# Reading side-chain swaps in a minibinder for a Chloroflexota globin

The starting design is a helical minibinder of 72 residues, modelled against a globin domain-containing protein from Chloroflexota.

Starting design: MSETLKEIFERAKEEYKEDYGDDADDITMEDVEEFKKMSGDEFIEAYDKGEISDKTLKIILFYPYYLLLKNQ

Target: MITITNKQKILLHYTLLHLDQEQVGKIFYDHVLVVMPHFRVHFKDLKLQQHRFVSFLIKIIHTLDEPEKLQVVLRELTQQHTHLSLKPAHFNKMGDALIVSLEEVLGDKYTPEIGDAWRALYHSIAEVMLSQV

The predicted pose of the binder on its target:
């Protein structure tokens, strides 16, 4: 279950207006591959992966108040990543990469409180994905 | 026949209305661009003071409808 406050939901939506989707996807995967370079073999079409990642983030934020729709989105996300055998340490590194990417893309639209909202979101997503086989 | 960004923006208003029961007819692409000038610190301060207008909240909640249609 994703647990975030109403203010945090609003801050996540605020971020979407300012988010350069192509740039955040590129920066995120650049950081991931620096920290986990062995994952490159799994990303045959890196631009497609960047697009899919950002699209999933938008869908998750969009469905936060619709549990049945959110469950479908999270199940699809999990199924697309089962081949990676992701562990908690991988999610920690990817979460850090996401926050750095948002800082770089958002500039003066980023604040520590927005960062906290995104950390709450990705921790919840990671918990759901780790709980599914 | 491809759909313009303006047409996608207007179509997103129908999906917003379906979910929220309120229309987004007063929102334009220009309104969105004007809102984007606000910094994160300015937005959070205004939110905490209860100074975010109903129209601004509508823009924020509406925008993912537009993004998801555009990305199709």
């Amino acid at each position: 279950m994703i647990t975030i406050t109403n203010k945090q939901k609003i801050l996540l939506h605020y971020t979407l207006l300012h988010l350069d989707q192509e740039q955040v996807g590129k920066i995120f995967y650049d950081h991931v591959l620096v920290v986990m370079p062995h994952f490159r073999v799994h990303f045959k079409d890196l631009k497609l992966q960047q697009h899919r990642f950002v699209s999933f983030l938008i869908k998750i934020i969009h469905t936060l108040d619709e549990p049945e729709k959110l469950q479908v989105v999270l199940r699809e996300l999990t199924q697309q990543h089962t081949h990676l055998s992701l562990k908690p340490a991988h999610f920690n590194k990817m979460g850090d990469a996401l926050i750095v990417s948002l800082e770089e893309v958002l500039g003066d639209k980023y604040t520590p409180e927005i960062g906290d909202a995104w950390r709450a979101l990705y921790h919840s997503i990671a918990e759901v994905m780790l709980s599914q086989v | 026949m491809s759909e313009t960004l303006k047409e996608i923006f207007e179509r997103a208003k129908e999906e917003y209305k379906e979910d929220y029961g309120d229309d987004a007819d007063d929102i334009t692409m220009e309104d969105v661009e004007e809102f984007k000038k606000m910094s994160g610190d300015e937005f959070i301060e205004a939110y905490d003071k209860g100074e975010i207008s109903d129209k601004t909240l509508k823009i924020i909640l509406f925008y993912p409808y537009y993004l998801l249609l555009k990305n199709q």

The binder's fourth helix lies across target His13, Leu16, Leu17, Ile58 and His62. Its third helix covers target Lys7, Ile10, Leu11 and Tyr14, while the preceding loop makes backbone hydrogen bonds to target Tyr14 and Lys109.

All structures and outcomes here are computed, with nothing measured in a laboratory. Each candidate is built from and compared with the reference, the best design so far. Swaps are always in the binder, as are residues not marked as the target's.

## Candidate 1

Ile44 touches target Leu11, Thr111 and Glu113, and Leu68 touches target Ile58, Lys59 and His62. What does p.Ile44Lys + p.Leu68Tyr do?

Result: The predicted effect is strongly negative. Lys44 forms a salt bridge with target Glu113 but leaves its other partners, Tyr68 loses target Ile58, and backbone hydrogen bonds to target Tyr14 disappear. The new charge pair probably cannot repay these losses.

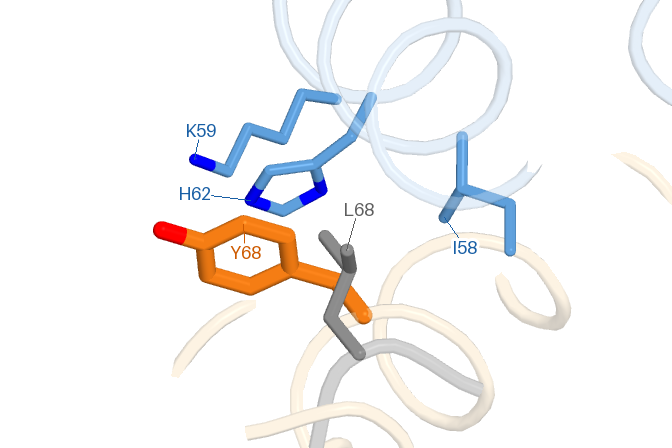
Swap p.Leu68Tyr beside target Ile58, Lys59 and His62, with the old side chain gray, the new one orange and target residues blue. Throughout, dashed lines are the polar contacts of just the one model drawn; the text counts only contacts that most of the models share.

## Candidate 2

Leu61 rests on target His13, and Pro64 on target His13, Leu16 and His62. How does p.Leu61Phe + p.Pro64Ala fare?

Result: This is a better predicted binder and becomes the reference. Phe61 adds target Lys9, Ala64 keeps only target His62, and Tyr20 gains hydrogen bonds to target His62 and Glu66. Alanine suits a helix better than proline and phenylalanine offers more surface, so either may help.

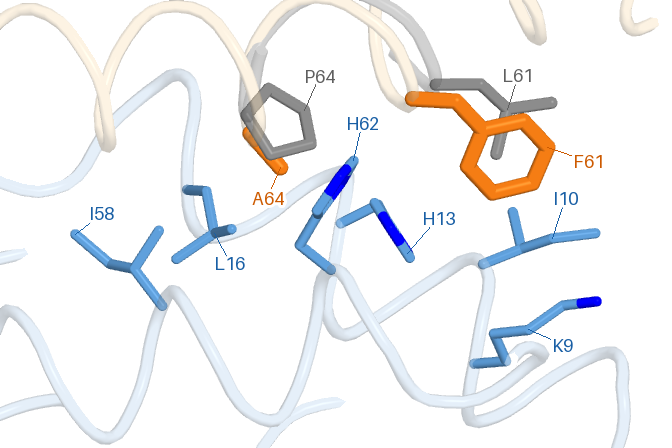
Swaps p.Leu61Phe + p.Pro64Ala among target Lys9, His13, Leu16 and His62.

## Candidate 3

Ile60 meets target His13 and Leu17, Tyr66 has no lasting partner, and Leu68 meets target Ile58, Lys59 and His62. What follows from p.Ile60Val + p.Tyr66Phe + p.Leu68Tyr?

Result: Predicted affinity is lower. Val60 keeps both partners and Phe66 gains none, while Tyr68 loses target Ile58 and Asn71 loses a backbone hydrogen bond to target His51. Looser contact along this helix may be responsible.

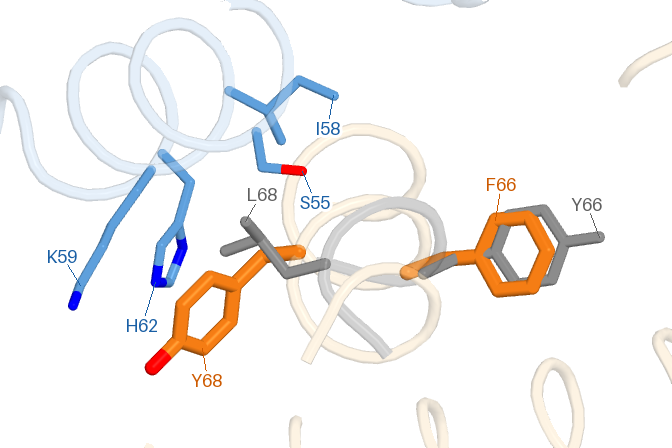
Swaps p.Tyr66Phe + p.Leu68Tyr with target Ser55, Ile58, Lys59 and His62.

## Candidate 4

Tyr20 hydrogen-bonds to target His62 and Glu66, Phe35 covers target Tyr14 and Leu17, and Leu68 touches target Ile58, Lys59 and His62. What about p.Tyr20Arg + p.Phe35Leu + p.Leu68Tyr?

Result: The predicted effect is positive, and all three swaps enter the reference. Arg20 forms salt bridges with target Asp65 and Glu66 and bonds to the backbone of target His62. Leu35 only grazes target Leu17 and Tyr68 again loses target Ile58, so placing a positive charge at the acidic loop seems the likeliest benefit.

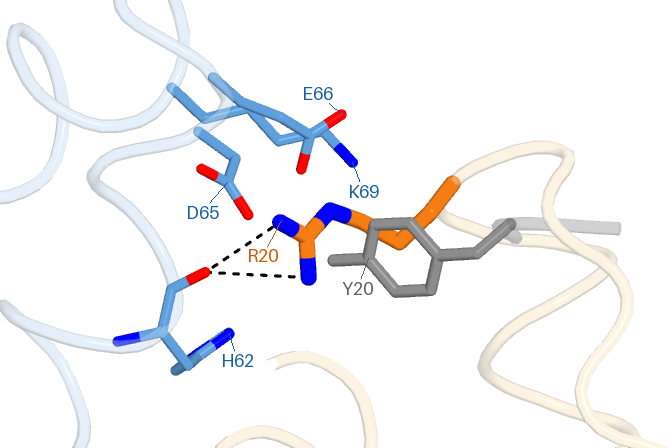
Swap p.Tyr20Arg with target His62, Asp65, Glu66 and Lys69.

## Candidate 5

Arg20 pairs with target Asp65 and Glu66, Tyr63 covers target Leu16 and Leu17, and Tyr68 meets target Lys59 and His62. How does p.Arg20Gln + p.Tyr63Phe + p.Tyr68Leu compare?

Result: It is a poorer predicted binder. Phe63 keeps its partners and Leu68 regains target Ile58, but neutral Gln20 holds nothing steadily, and Asn71 leaves target His51 and Ser55. The missing salt bridges are a plausible cause.

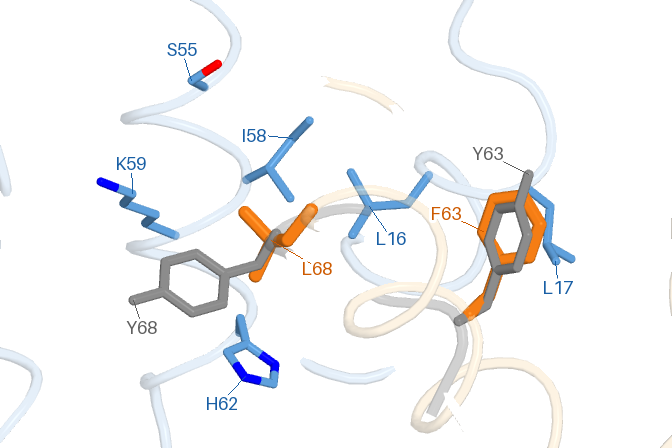
Swaps p.Tyr63Phe + p.Tyr68Leu with target Leu16, Leu17, Ile58, Lys59 and His62.

## Candidate 6

Phe43 sits on target Ile10, Leu11 and Tyr14, Tyr47 on target Lys7 and Ile10, and Leu67 on target Leu16 and Ile58. What happens with p.Phe43Trp + p.Tyr47Trp + p.Leu67Phe?

Result: Predicted affinity is much lower. Trp43 retains only target Tyr14, Trp47 keeps its partners, and Phe67 adds target Leu19. Arg20 loses target His62 and Glu66, suggesting that the added bulk shifts the binder.

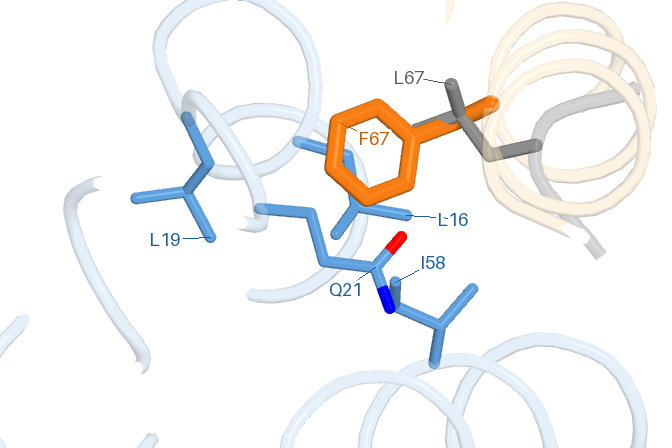
Swap p.Leu67Phe among target Leu16, Leu19, Gln21 and Ile58.

## Candidate 7

The backbone of Met38 bonds to target Tyr14 and Lys109, while Lys70 has no regular partner. What does p.Met38Val + p.Lys70Gly bring?

Result: The swaps have a negative predicted effect. Val38 loses the bond to target Lys109, and Gly70 gains no contact. Branched valine may strain the loop, or flexible glycine may weaken the helix.

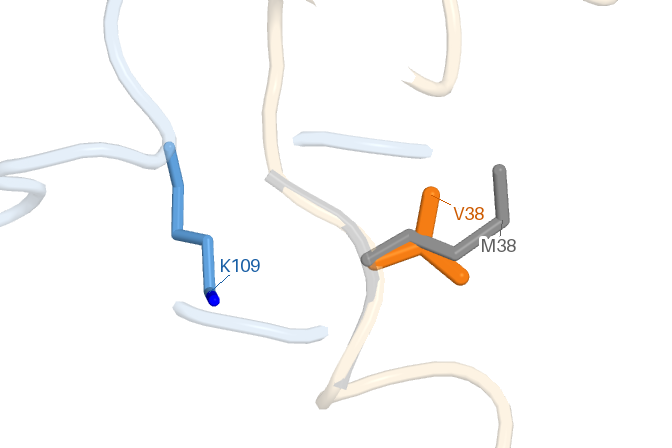
Swap p.Met38Val beside target Lys109.

## Candidate 8

Phe43 covers target Ile10, Leu11 and Tyr14, and Ala64 touches target His62. Where does p.Phe43His + p.Ala64Val lead?

Result: This is a far poorer predicted binder. His43 keeps only target Tyr14. Val64 adds target His13, Leu16 and Ile61, yet Arg20 leaves target His62 and Glu66. A polar ring on a hydrophobic patch, or crowding at position 64, could explain the drop.

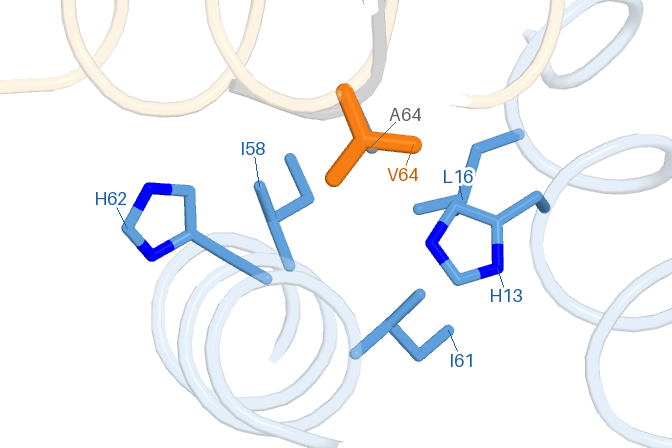
Swap p.Ala64Val among target His13, Leu16, Ile61 and His62.

## Candidate 9

Lys36 lies against target Leu17 and His18, and Leu67 against target Leu16 and Ile58. What is the effect of p.Lys36Tyr + p.Leu67His?

Result: Predicted affinity is sharply lower. Tyr36 preserves the old contacts, but His67 loses target Leu16, and Arg20 loses target His62 and Glu66. Histidine is probably too polar to replace this leucine.

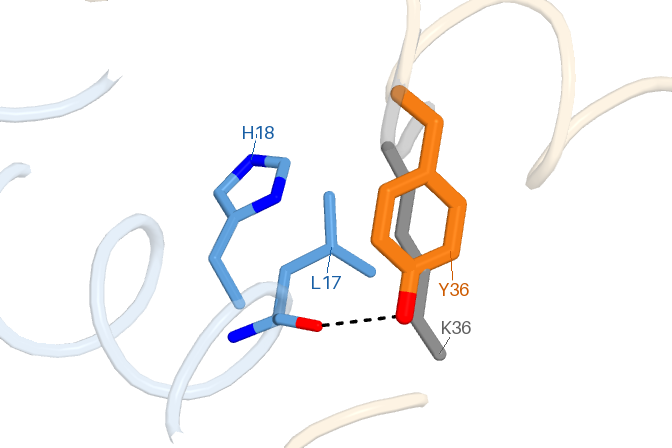
Swap p.Lys36Tyr beside target Leu17 and His18.

## Candidate 10

Met38 bonds through its backbone to target Tyr14 and Lys109, Tyr68 touches target Lys59 and His62, and Asn71 hydrogen-bonds to target Gln21 and Ser55. How does p.Met38Trp + p.Tyr68Glu + p.Asn71Gln perform?

Result: The predicted effect is negative. Trp38 keeps its bonds, Glu68 adds one to target His62, and Gln71 trades the bond to target Gln21 for packing. Arg20 parts from target His62 and Glu66, which may outweigh the local gains.

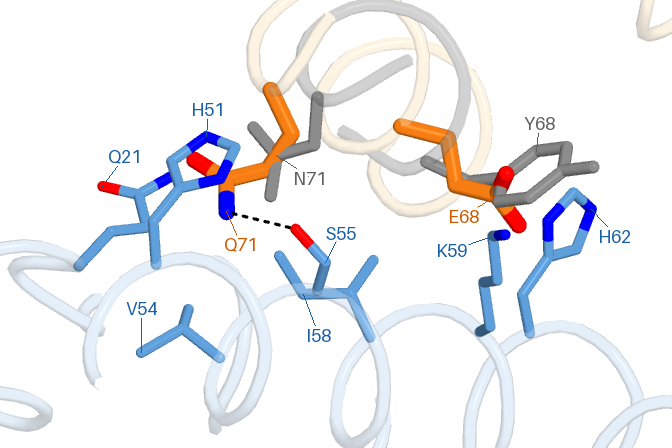
Swaps p.Tyr68Glu + p.Asn71Gln with target Gln21, His51, Ser55, Lys59 and His62.

## Candidate 11

Lys36 contacts target Leu17 and His18, and Ala64 contacts target His62. What comes of p.Lys36Tyr + p.Ala64Leu?

Result: A poorer predicted binder emerges. Tyr36 keeps the same partners, Leu64 finds no stable contact, and Arg20 loses its bonds to target His62 and Asp65. Leucine may not fit the space that alanine occupies.

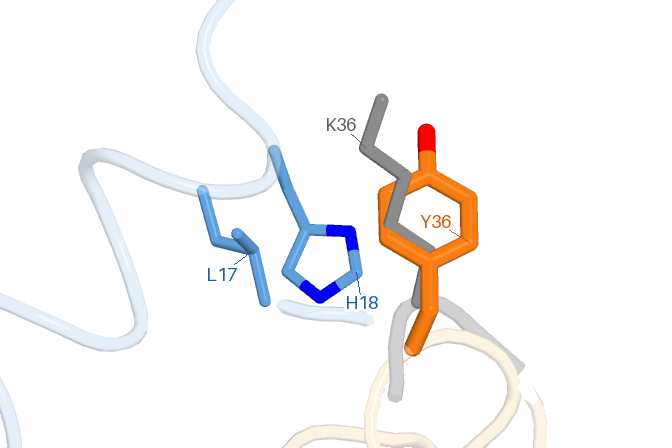
Swap p.Lys36Tyr with target Leu17 and His18.

## Candidate 12

Phe43 meets target Ile10, Leu11 and Tyr14, Tyr68 meets target Lys59 and His62, and Lys70 lacks a steady partner. What does p.Phe43Tyr + p.Tyr68Arg + p.Lys70Arg change?

Result: The predicted effect is large and negative. Tyr43 keeps its partners, Arg70 gains none, Arg68 leaves target Lys59, and Arg20 loses target His62 and Glu66. Burying a hydroxyl at position 43, or repulsion between Arg68 and target Lys59, might be costly.

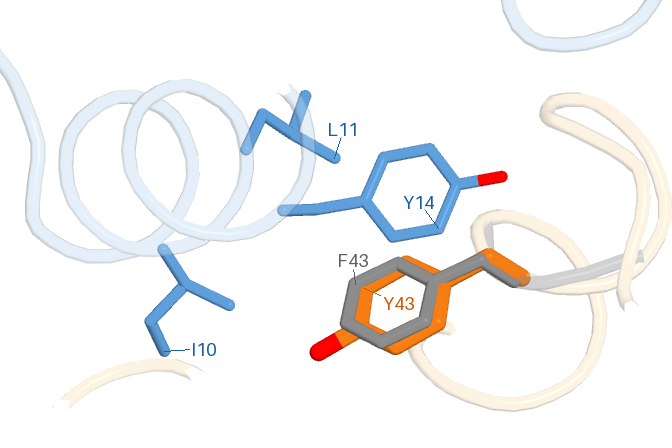
Swap p.Phe43Tyr against target Ile10, Leu11 and Tyr14.

## Candidate 13

Arg20 engages target His62, Asp65 and Glu66, and Phe61 now rests on target Ile10 and His13. How does p.Arg20Tyr + p.Phe61Leu, restoring two starting residues, fare?

Result: Predicted affinity is lower. Tyr20 hydrogen-bonds to target Asp65 but cannot form salt bridges, and Leu61 loses target Ile10. Both the charge and the larger hydrophobic surface may matter, though their shares cannot be separated.

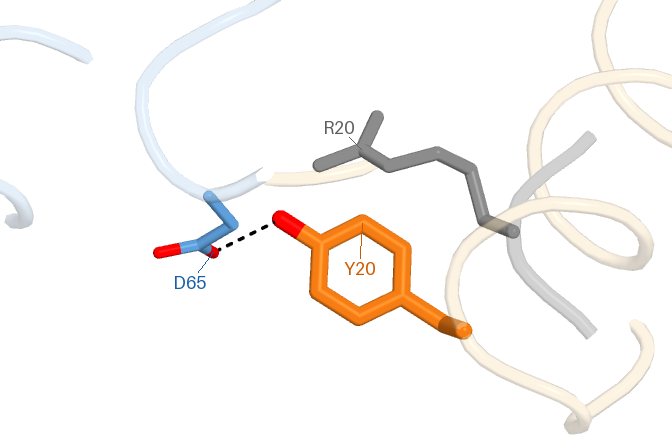
Swap p.Arg20Tyr near target Asp65, with the old binder laid onto the new pose.

## Candidate 14

Val32 brushes target Leu17, Ile44 touches target Leu11, Thr111 and Glu113, and Leu67 touches target Leu16 and Ile58. What about p.Val32Trp + p.Ile44Tyr + p.Leu67His?

Result: The candidate is a much poorer predicted binder. Trp32 stays peripheral, Tyr44 exchanges target Leu11 and Thr111 for target Lys7, and His67 keeps both partners. Arg20 loses target His62 and Glu66. Polar rings probably substitute badly for the aliphatic side chains at 44 and 67.

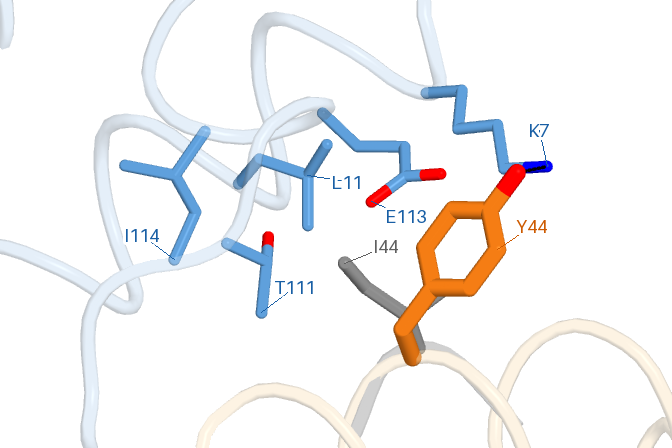
Swap p.Ile44Tyr among target Lys7, Leu11, Thr111 and Glu113.

## Candidate 15

Leu35 skims target Leu17, and Ile60 lies on target His13 and Leu17. What happens with p.Leu35Val + p.Ile60Glu?

Result: Predicted affinity is essentially unchanged, and the reference stays. Val35 settles against target Leu17, Glu60 touches target Tyr14 and Leu17, and Arg20 loses its salt bridge to target Asp65. These positions may be tolerant, or opposing effects may cancel.

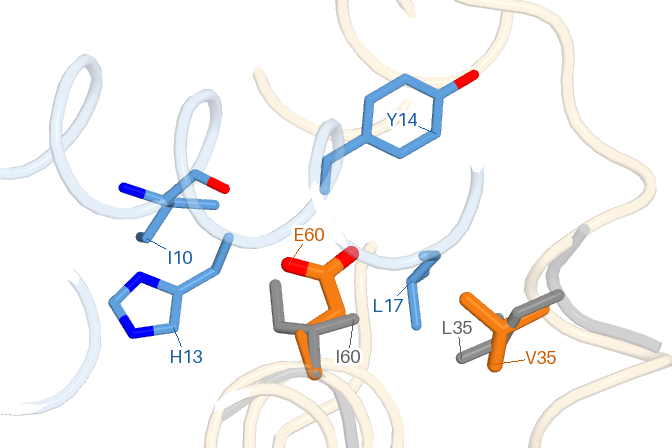
Swaps p.Leu35Val + p.Ile60Glu with target Ile10, His13, Tyr14 and Leu17.

## Candidate 16

Ile44 reaches target Leu11, Thr111 and Glu113, while Ala64 meets target His62. How does p.Ile44Val + p.Ala64Glu compare?

Result: Its predicted effect is negative. Val44 keeps only target Glu113. Glu64 adds target His13 and Leu16 and bonds to target His62, while Arg20 loses target His62 and Glu66. Valine may be too short for its site, and glutamate too large for its own.

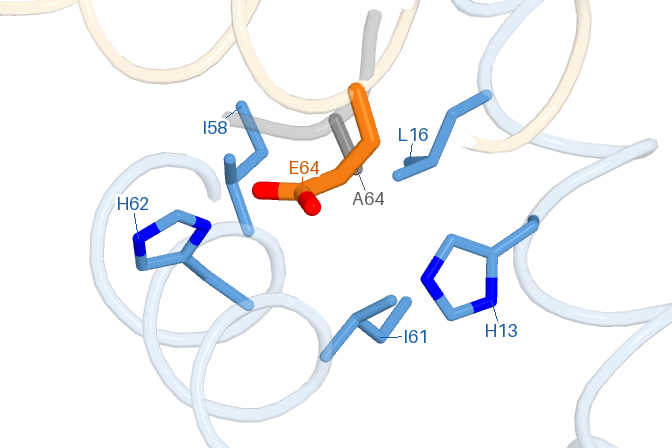
Swap p.Ala64Glu among target His13, Leu16 and His62.

## Candidate 17

Asp41 grazes target Thr111, Ile60 touches target His13 and Leu17, and Tyr63 covers target Leu16 and Leu17. What does p.Asp41Leu + p.Ile60Trp + p.Tyr63Ile do?

Result: Predicted affinity is far lower. The binder cannot be placed reliably on the target, so contacts offer no explanation.

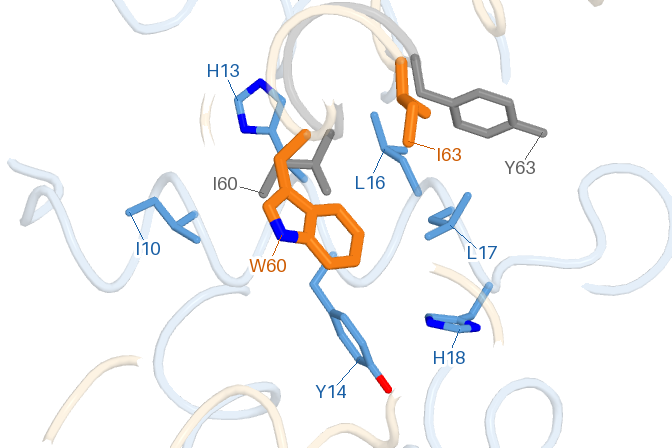
Swaps p.Ile60Trp + p.Tyr63Ile with target His13, Tyr14, Leu16 and Leu17.

## Candidate 18

Met38 makes backbone bonds to target Tyr14 and Lys109, Lys70 has no consistent contact, and Asn71 bonds to target Gln21 and Ser55. What follows from p.Met38Tyr + p.Lys70Ile + p.Asn71Asp?

Result: This makes a poorer predicted binder. Contacts at 38 and 70 are unchanged, Asp71 bonds to target His51 and Ser55, and Arg20 loses target Asp65. Giving up target Gln21 may contribute, but the cause is unclear.

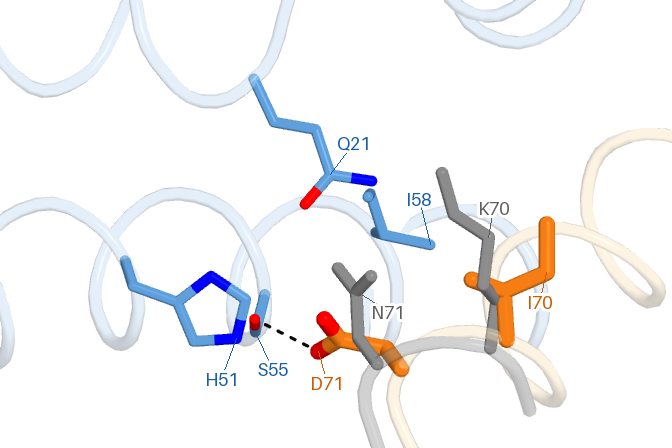
Swaps p.Lys70Ile + p.Asn71Asp with target Gln21, His51, Ser55 and Ile58.

## Candidate 19

Arg20 holds target His62, Asp65 and Glu66, and Phe43 covers target Ile10, Leu11 and Tyr14. Where does p.Arg20Lys + p.Phe43Met lead?

Result: The predicted effect is roughly neutral, so the reference stands. Lys20 keeps target His62 and the salt bridge to target Glu66, apparently standing in for arginine. Met43 touches only target Tyr14, as Trp43 and His43 do, so that reduced contact alone seems insufficient to explain candidates 6 and 8.

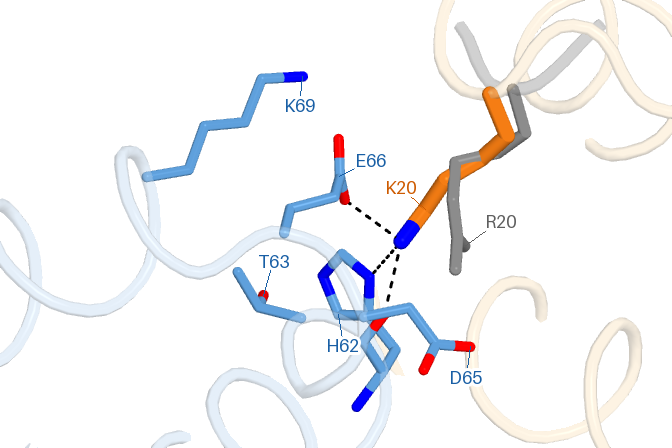
Swap p.Arg20Lys with target His62, Asp65, Glu66 and Lys69.

## The final design

Candidate 4 is the best overall, carrying p.Tyr20Arg + p.Phe35Leu + p.Leu61Phe + p.Pro64Ala + p.Leu68Tyr. It is a far better predicted binder than the start, and its interface is modelled with confidence.

Final design: MSETLKEIFERAKEEYKEDRGDDADDITMEDVEELKKMSGDEFIEAYDKGEISDKTLKIIFFYAYYLYLKNQ

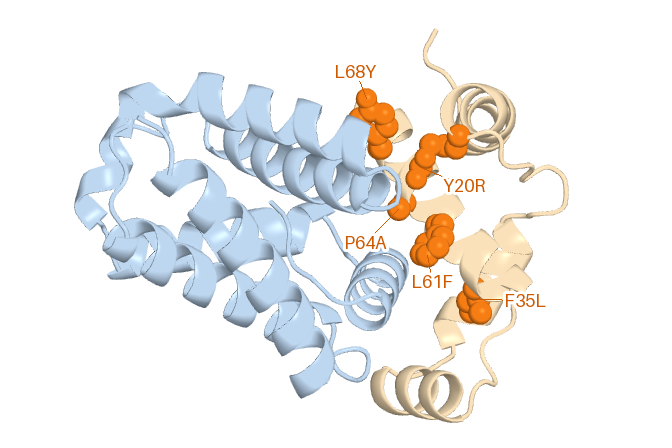
The final complex, with the target pale blue, the binder pale orange and side chains that differ from the start as orange spheres.

## What this target wants

No swap is tested alone, so these preferences are inferred. The predictions favor arginine or lysine at binder position 20, facing the target's acidic loop. The salt bridge to target Glu66 vanishes in many poorer candidates, even when the swaps lie elsewhere.

For packing, they favor phenylalanine or perhaps methionine at 43, isoleucine at 44, phenylalanine at 61 and leucine at 67, with a small alanine at 64 against target His62. They also favor keeping Asn71 and the backbone hydrogen bonds around Met38. Positions 35 and 60 appear to allow some variety, while Tyr68 occurs in both better and poorer candidates.

The predictions argue against polar or oversized rings at 43, 44 and 67, anything larger than alanine at 64, and an uncharged residue at 20. A new local contact seems worth little when it disturbs the rest of the interface.